Swapping residues in a nanobody against an HNH/Endo VII nuclease toxin domain

A glutamine on a loop near the target's C-terminus stood out at this site, lying against the nanobody's CDR3 beside strands that carried both arginines and acidic side chains. The target was an HNH/Endo VII superfamily nuclease toxin domain-containing protein from Jiangella anatolica. Every structure and binding outcome here came from a prediction model, not from measurement.

Target: MCGTPAPNLTPEGAGRSGAFNQAKRDSGVPTSMSPSRVLPNVNKRDKVQPGRRYEWDLPSAGGGTRTVVIRDDSKGHFWGPGNSQNRGPHFNTQDGGHYDY

Starting nanobody: QVQLQESGGGLVQAGGSLRLSCAASGSISSFDIVGWYRQAPGKQRELVAHSGRDGGTYYADSVKGRFTISRDNAKNTVYLQMNSLKPEDTAVYYCNARKFTSNGNEYPYWGQGTQVTVSS

The predicted pose of the binder on its target:
Amino acid sequence: MCGTPAPNLTPEGAGRSGAFNQAKRDSGVPTSMSPSRVLPNVNKRDKVQPGRRYEWDLPSAGGGTRTVVIRDDSKGHFWGPGNSQNRGPHFNTQDGGHYDY
Amino acid sequence: QVQLQESGGGLVQAGGSLRLSCAASGSISSFDIVGWYRQAPGKQRELVAHSGRDGGTYYADSVKGRFTISRDNAKNTVYLQMNSLKPEDTAVYYCNARKFTSNGNEYPYWGQGTQVTVSS
């Protein structure tokens, strides 16, 4: 069902750095923490896209390590005029959050 | 929990060849993307090659024509054939697998790495 785009979770007026910091906060990543890795943005069809993937290795509450991923789709996506899924540049979190910038 | 284990690294003379293997404890056909990254000391980890579920491949410009990625789903193994090796190929090579959920959420899995050293 094609419907309303996912809501933008970026604080009003925050710009790209604010969008990124909000995505980090919502993902449990301290905003001062540098990524463990910065990798190319590879989509699920195996194609390198504009943007980056940021990964953090964080402690898990039960011990061990969990990897948090924030994807930067720096060019957004366009499906044609009037398509409700069209979206400008944004970050995505693993729980499906979208952070426009 | 899927585990990835690399093997096949070692010391090799420039111009030589190595084949890296990455054995998965689960089915590699369940991943959307499998591939190889490498990291030299003091540098960021970089993508070397990857293979998608539909058989598409990607190679970094620095390795095109010299490296070949392949997979054997029956053996749950991903390979990197590295030919015409150069000293600048020296790095720890990491196997990576990525799964996307139906909501588009990404979950990466990393191996422990295998050292490749290319001497003059």

Numbering ran sequentially along each chain, with no antibody scheme. Each mutant was compared with the parent sequence, meaning the best design up to that point. All swaps were in the nanobody.

1. G104D/N105W/P108Q, all in CDR3, was strongly disfavored by the calculation. Asn105 had hydrogen-bonded to the backbone of target Gln94, Pro108 had rested on target Glu55, Thr67 and Val69, and Gly104 had grazed target Arg71. The mutant could not be docked reliably, and no single swap could be blamed.

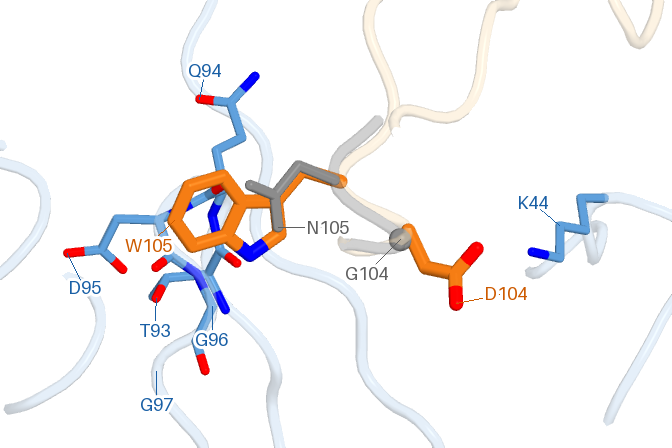
N105W and G104D overlaid on the parent pose near target Lys44, Gln94 and Asp95, with old side chains gray, new ones orange and target residues blue. The close-ups each come from a single predicted structure, whose polar contacts are dashed; the discussion ignores those that don't recur across predictions.

2. Y107H was predicted to be very damaging. Tyr107 of CDR3 had only brushed target Gln94, yet histidine left the placement uncertain. So light a contact did not explain the loss; the tyrosine may have supported the loop's shape.

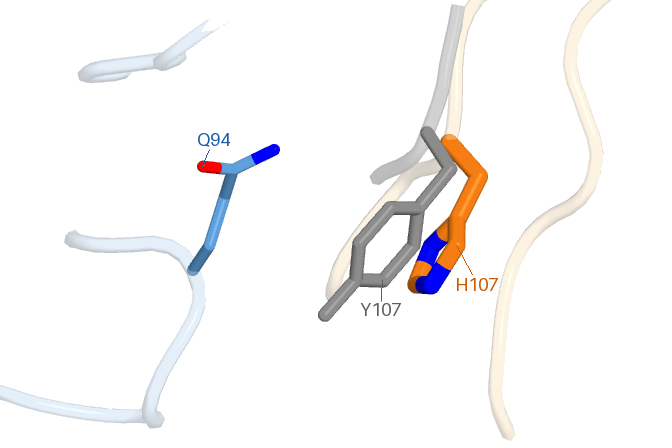
Y107H overlaid on the parent pose beside target Gln94.

3. The calculation disfavored I33Y/T57S/R98N. Ile33 (CDR1) had lain against target Asp46, which Thr57 (CDR2) hardly reached. Arg98 (CDR3) had hydrogen-bonded to the backbone of target Val42 and leaned on target Arg53. Removing that like-charge pairing did not rescue the combination, which gave no dependable complex.

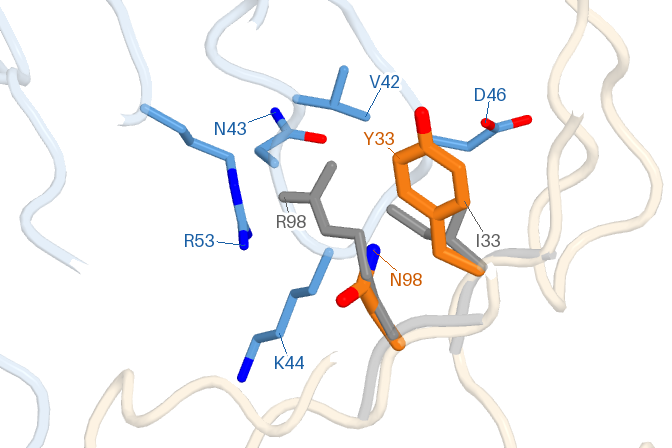
I33Y and R98N overlaid on the parent pose near target Val42, Asp46 and Arg53.

4. N105A/E106D was predicted to be tolerated, with no real gain. Ala105 still touched target Gln94 but lacked the asparagine's hydrogen bond. Glu106 in CDR3 had formed salt bridges with target Arg53 and Arg71; the shorter Asp106 kept the Arg53 bridge and its backbone hydrogen bond to Gln94.

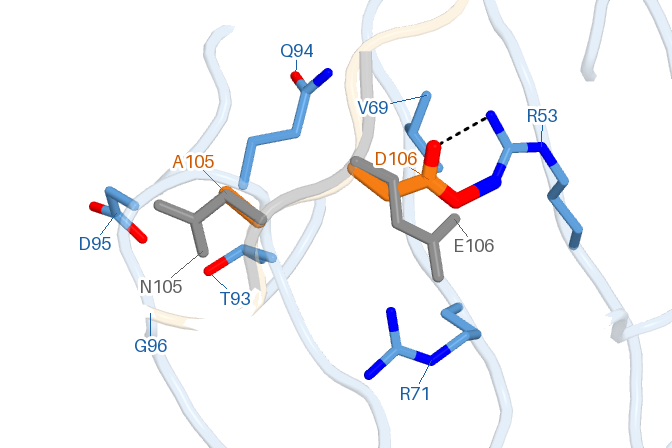
N105A and E106D with target Arg53, Arg71 and Gln94.

5. G56K/F100M/G104L was disfavored by the calculation. In the parent, Phe100 of CDR3 had rested against target Lys44, while Gly56 (CDR2) and Gly104 skimmed target Asp46 and Arg71, respectively. Replacing glycines can restrict a loop, but the modelled complex was too uncertain to show a cause.

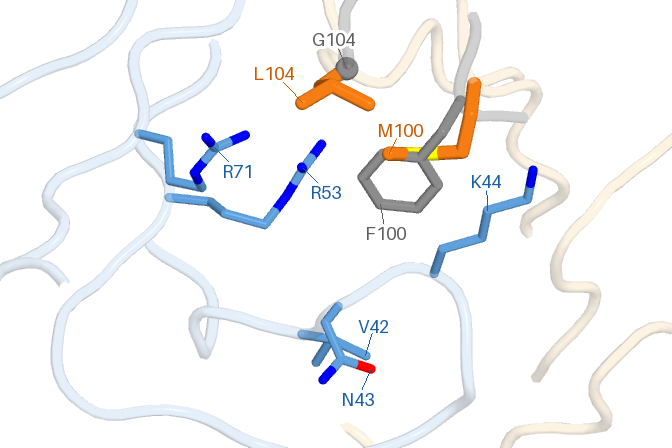
F100M and G104L near target Lys44, Arg53 and Arg71.

6. H50R was predicted to be damaging. His50 in CDR2 had packed against target Asp46 and hydrogen-bonded to it. Arginine could in principle pair with that carboxylate, but no reliable arrangement emerged in this background.

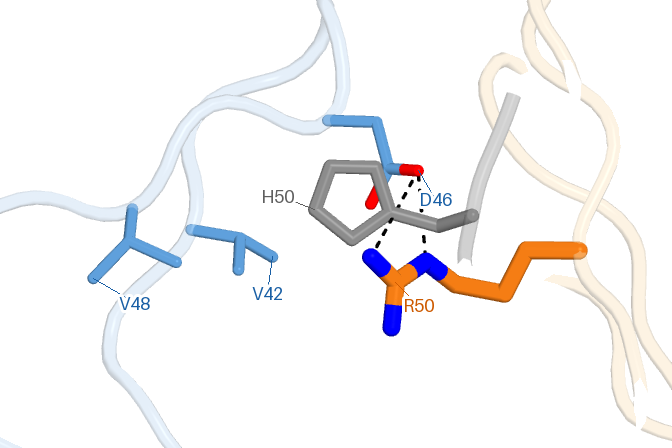
H50R near target Val42, Asp46 and Val48.

7. The calculation was indifferent to S51K. Serine and lysine at this CDR2 position both only grazed target Asp46, so the added charge apparently found no partner.

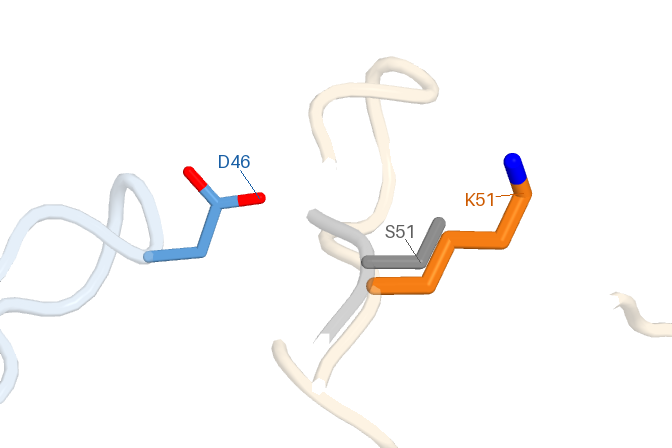
S51K beside target Asp46.

8. Y107S was heavily disfavored by the calculation. Serine offered a hydroxyl without the ring that had brushed target Gln94, and the pose became uncertain. Together with the histidine result, this suggested that neither a small polar group nor a smaller ring could replace tyrosine.

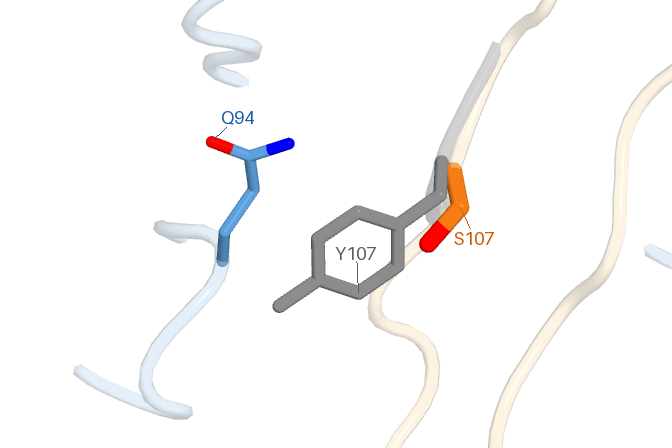
Y107S overlaid on the parent pose beside target Gln94.

9. N105D was predicted to be severely damaging, and no trustworthy pose was found. Aspartate has nearly the shape of asparagine but lacks the amide that could donate a hydrogen bond to the backbone of target Gln94. Since alanine had been tolerated alongside E106D, negative charge near target Asp95 may have mattered more than the missing bond.

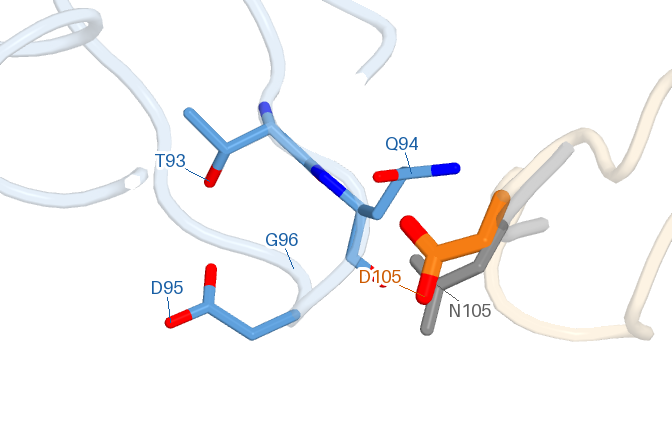
N105D overlaid on the parent pose near target Thr93, Gln94 and Asp95.

10. The calculation strongly disfavored I33L/Y107G/P108R. The swaps altered the contact with target Asp46, removed the tyrosine beside target Gln94 and replaced the proline lying on the target's strands. The mutant had no convincing placement. Losing Tyr107 could have been enough, although it was not isolated here.

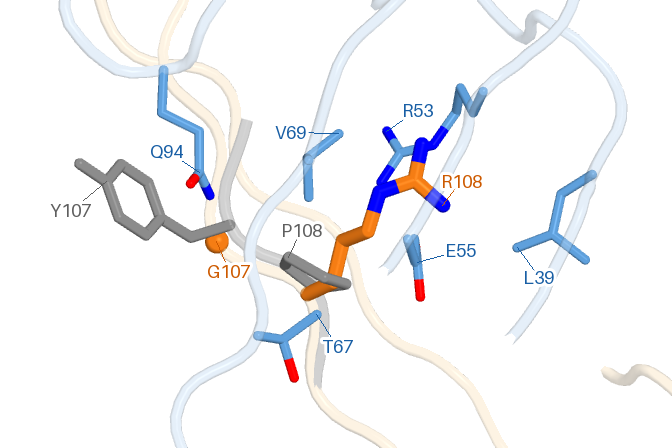
P108R and Y107G overlaid on the parent pose near target Glu55, Thr67, Val69 and Gln94.

11. E106D was favored by the calculation and became the parent sequence. Asp106 held the salt bridge to target Arg53 and the backbone bond to target Gln94, but gave up target Arg71. Nanobody Asn105 now lay against target Val69 and Arg71, and Asn103 against target Gly96, while the hydrogen bonds from Arg98 to target Val42 and from Asn105 to Gln94 disappeared. The shorter acid seemed to let CDR3 resettle. The contrast with mutant 4 suggested that the gain depended on Asn105.

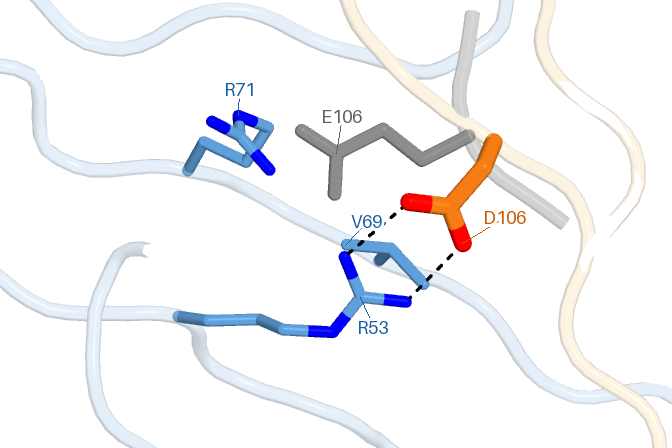
E106D with target Arg53, Val69 and Arg71.

12. I33E/R98H was predicted to be highly damaging and could not be placed with confidence. It put an acid where Ile33 had met target Asp46, inviting repulsion, and removed the arginine that had leaned on target Arg53. Either swap could have been responsible.

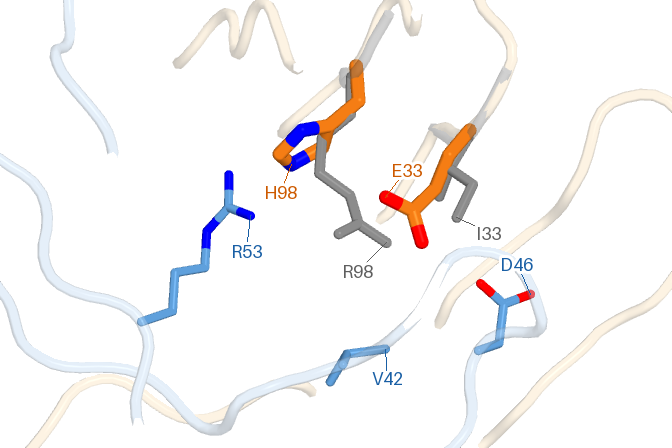
I33E and R98H overlaid on the parent pose near target Val42, Asp46 and Arg53.

13. T101D was sharply disfavored by the calculation. Thr101 in CDR3 had made only glancing contact with target Gln94, which did little to explain why the pose became unreliable. As at position 105, an acid near this target loop may have been unwelcome.

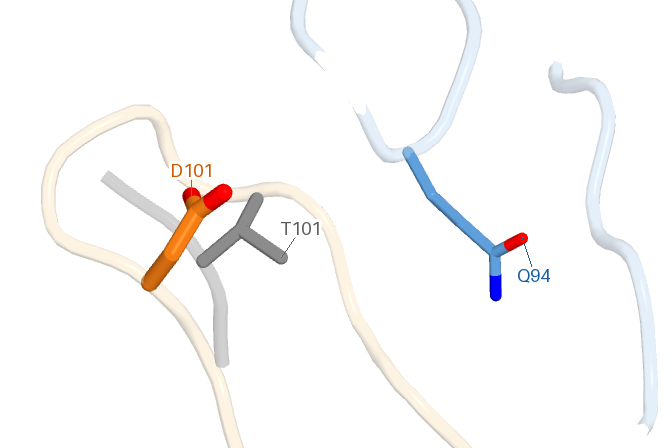
T101D overlaid on the parent pose beside target Gln94.

14. H50R/G56R was predicted to be advantageous, and both swaps were carried forward. His50 had by now merely packed against target Asp46; Arg50 added a salt bridge to it and reached target Val42. Position 56 had no lasting contact before or after. In CDR3, Asn103 traded target Gly96 for a hydrogen bond to the Gln94 backbone, and Asn105 left target Val69 and hydrogen-bonded to Arg71. Because H50R alone had been disfavored in mutant 6, any benefit from the salt bridge presumably depended on Arg56, Asp106 or both.

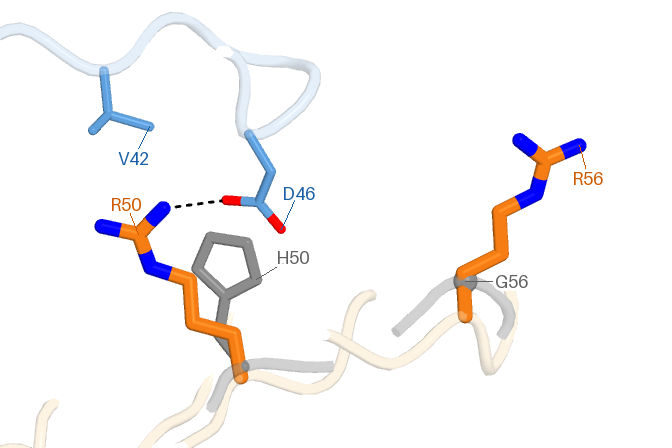
H50R and G56R with target Val42 and Asp46.

15. S51K, on this parent, was predicted to be tolerated and was not kept. Neither serine nor lysine engaged the target consistently, and nanobody Arg50 lost its contact with target Val42 at no evident cost.

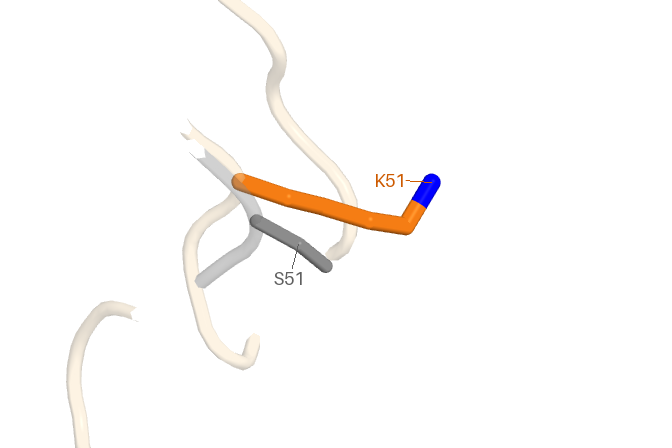
S51K, with no target residue close enough to be drawn.

16. Y107H was again strongly disfavored by the calculation. Tyr107 now packed against target Gln94, and histidine once more gave no credible complex. The preference for tyrosine had survived the changes elsewhere.

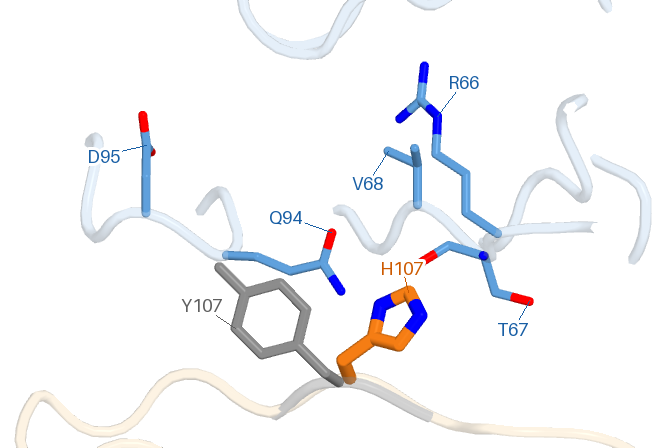
Y107H overlaid on the parent pose near target Thr67, Gln94 and Asp95.

17. N105H/D106E was predicted to be very damaging. Asn105 had been hydrogen-bonding to target Arg71 and the Thr93 backbone, next to the bridge from Asp106 to target Arg53. Enlarging both residues may have disrupted this network, but the uncertain pose could not confirm it.

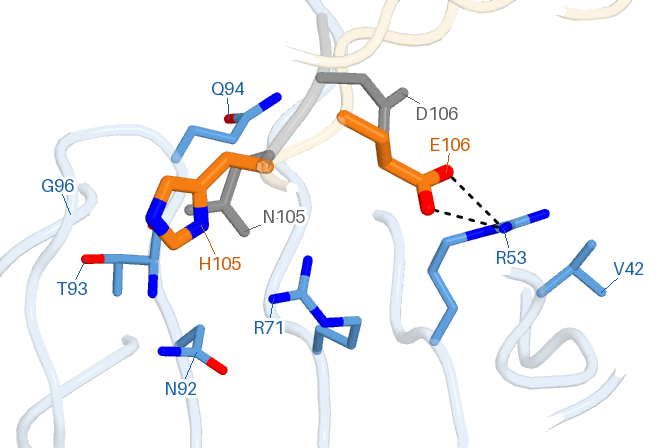
N105H and D106E near target Arg53, Arg71, Thr93 and Gln94.

18. The calculation favored I33G/R50K/S51K, which became the parent sequence. Lys50 preserved the salt bridge to target Asp46 without touching Val42, Gly33 gave up the isoleucine's contact with Asp46, and Lys51 stayed clear of the target. Nanobody Asn103 regained target Gly96, while Phe100 left target Lys44. Removing a hydrophobic group beside the charge pair might have helped, but the swaps' contributions could not be separated.

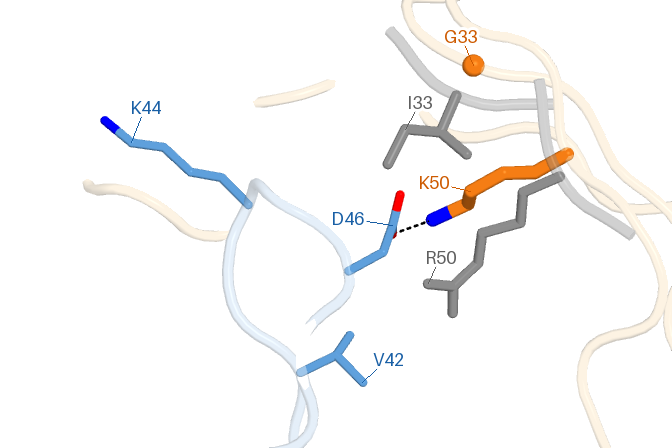
R50K and I33G with target Val42, Lys44 and Asp46.

19. G104T was predicted to be damaging. Whereas glycine had hardly touched target Arg71, threonine hydrogen-bonded to it through both backbone and side chain and lay against target Asn43. Nanobody Phe100 and Asn103 also picked up target Lys44, but Asn103 lost its hold on target Gln94 and Gly96. The new contacts apparently did not make up for loosening the grip on that loop.

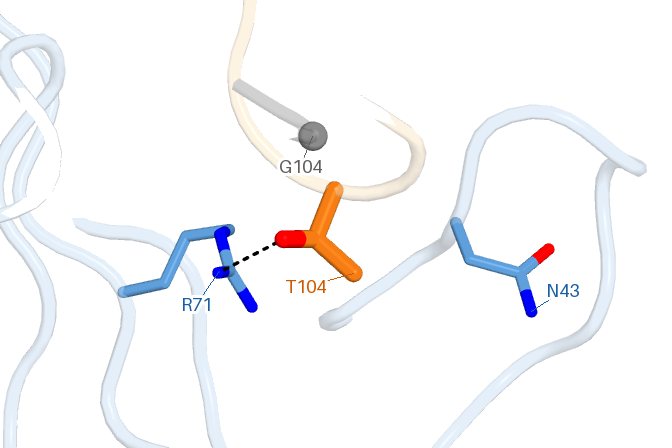
G104T with target Asn43 and Arg71.

The best design overall was mutant 18, which differed from the start by I33G/H50K/S51K/G56R/E106D. It was strongly favored over the starting nanobody by the calculation, and its interface was modelled with confidence.

Final nanobody: QVQLQESGGGLVQAGGSLRLSCAASGSISSFDGVGWYRQAPGKQRELVAKKGRDGRTYYADSVKGRFTISRDNAKNTVYLQMNSLKPEDTAVYYCNARKFTSNGNDYPYWGQGTQVTVSS

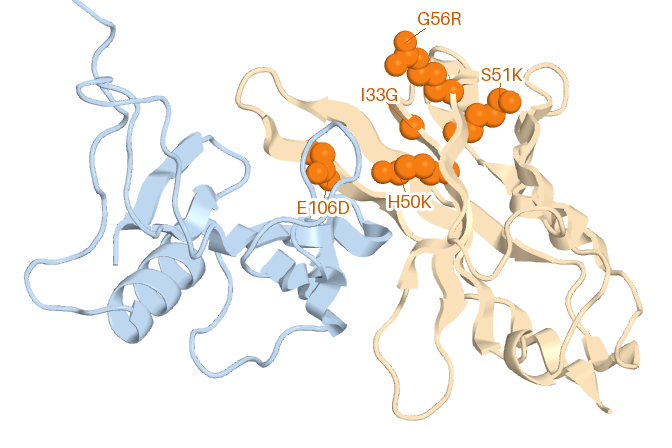
The whole final complex, with the target pale blue, the nanobody pale orange and side chains that differ from the start as orange spheres.

The predictions favored a binder whose CDR3 held the target's Gln94 loop and the neighboring arginines. That meant a short acid at 106 for target Arg53, neutral amides at 103 and 105 for the loop's backbone and Arg71, tyrosine at 107 against Gln94, and glycine rather than threonine at 104. In CDR2, a basic residue at 50 paired with target Asp46, though it was favored only in combination with other swaps. Pro108 covered target Thr67 and Val69, while framework Trp110 hydrogen-bonded to target Glu55 and, with Arg45, packed against target Arg37; none of these nanobody positions was tested alone. The predictions argued against acids at 101 or 105, smaller replacements for Tyr107, and extra contacts bought at the expense of the Gln94 loop.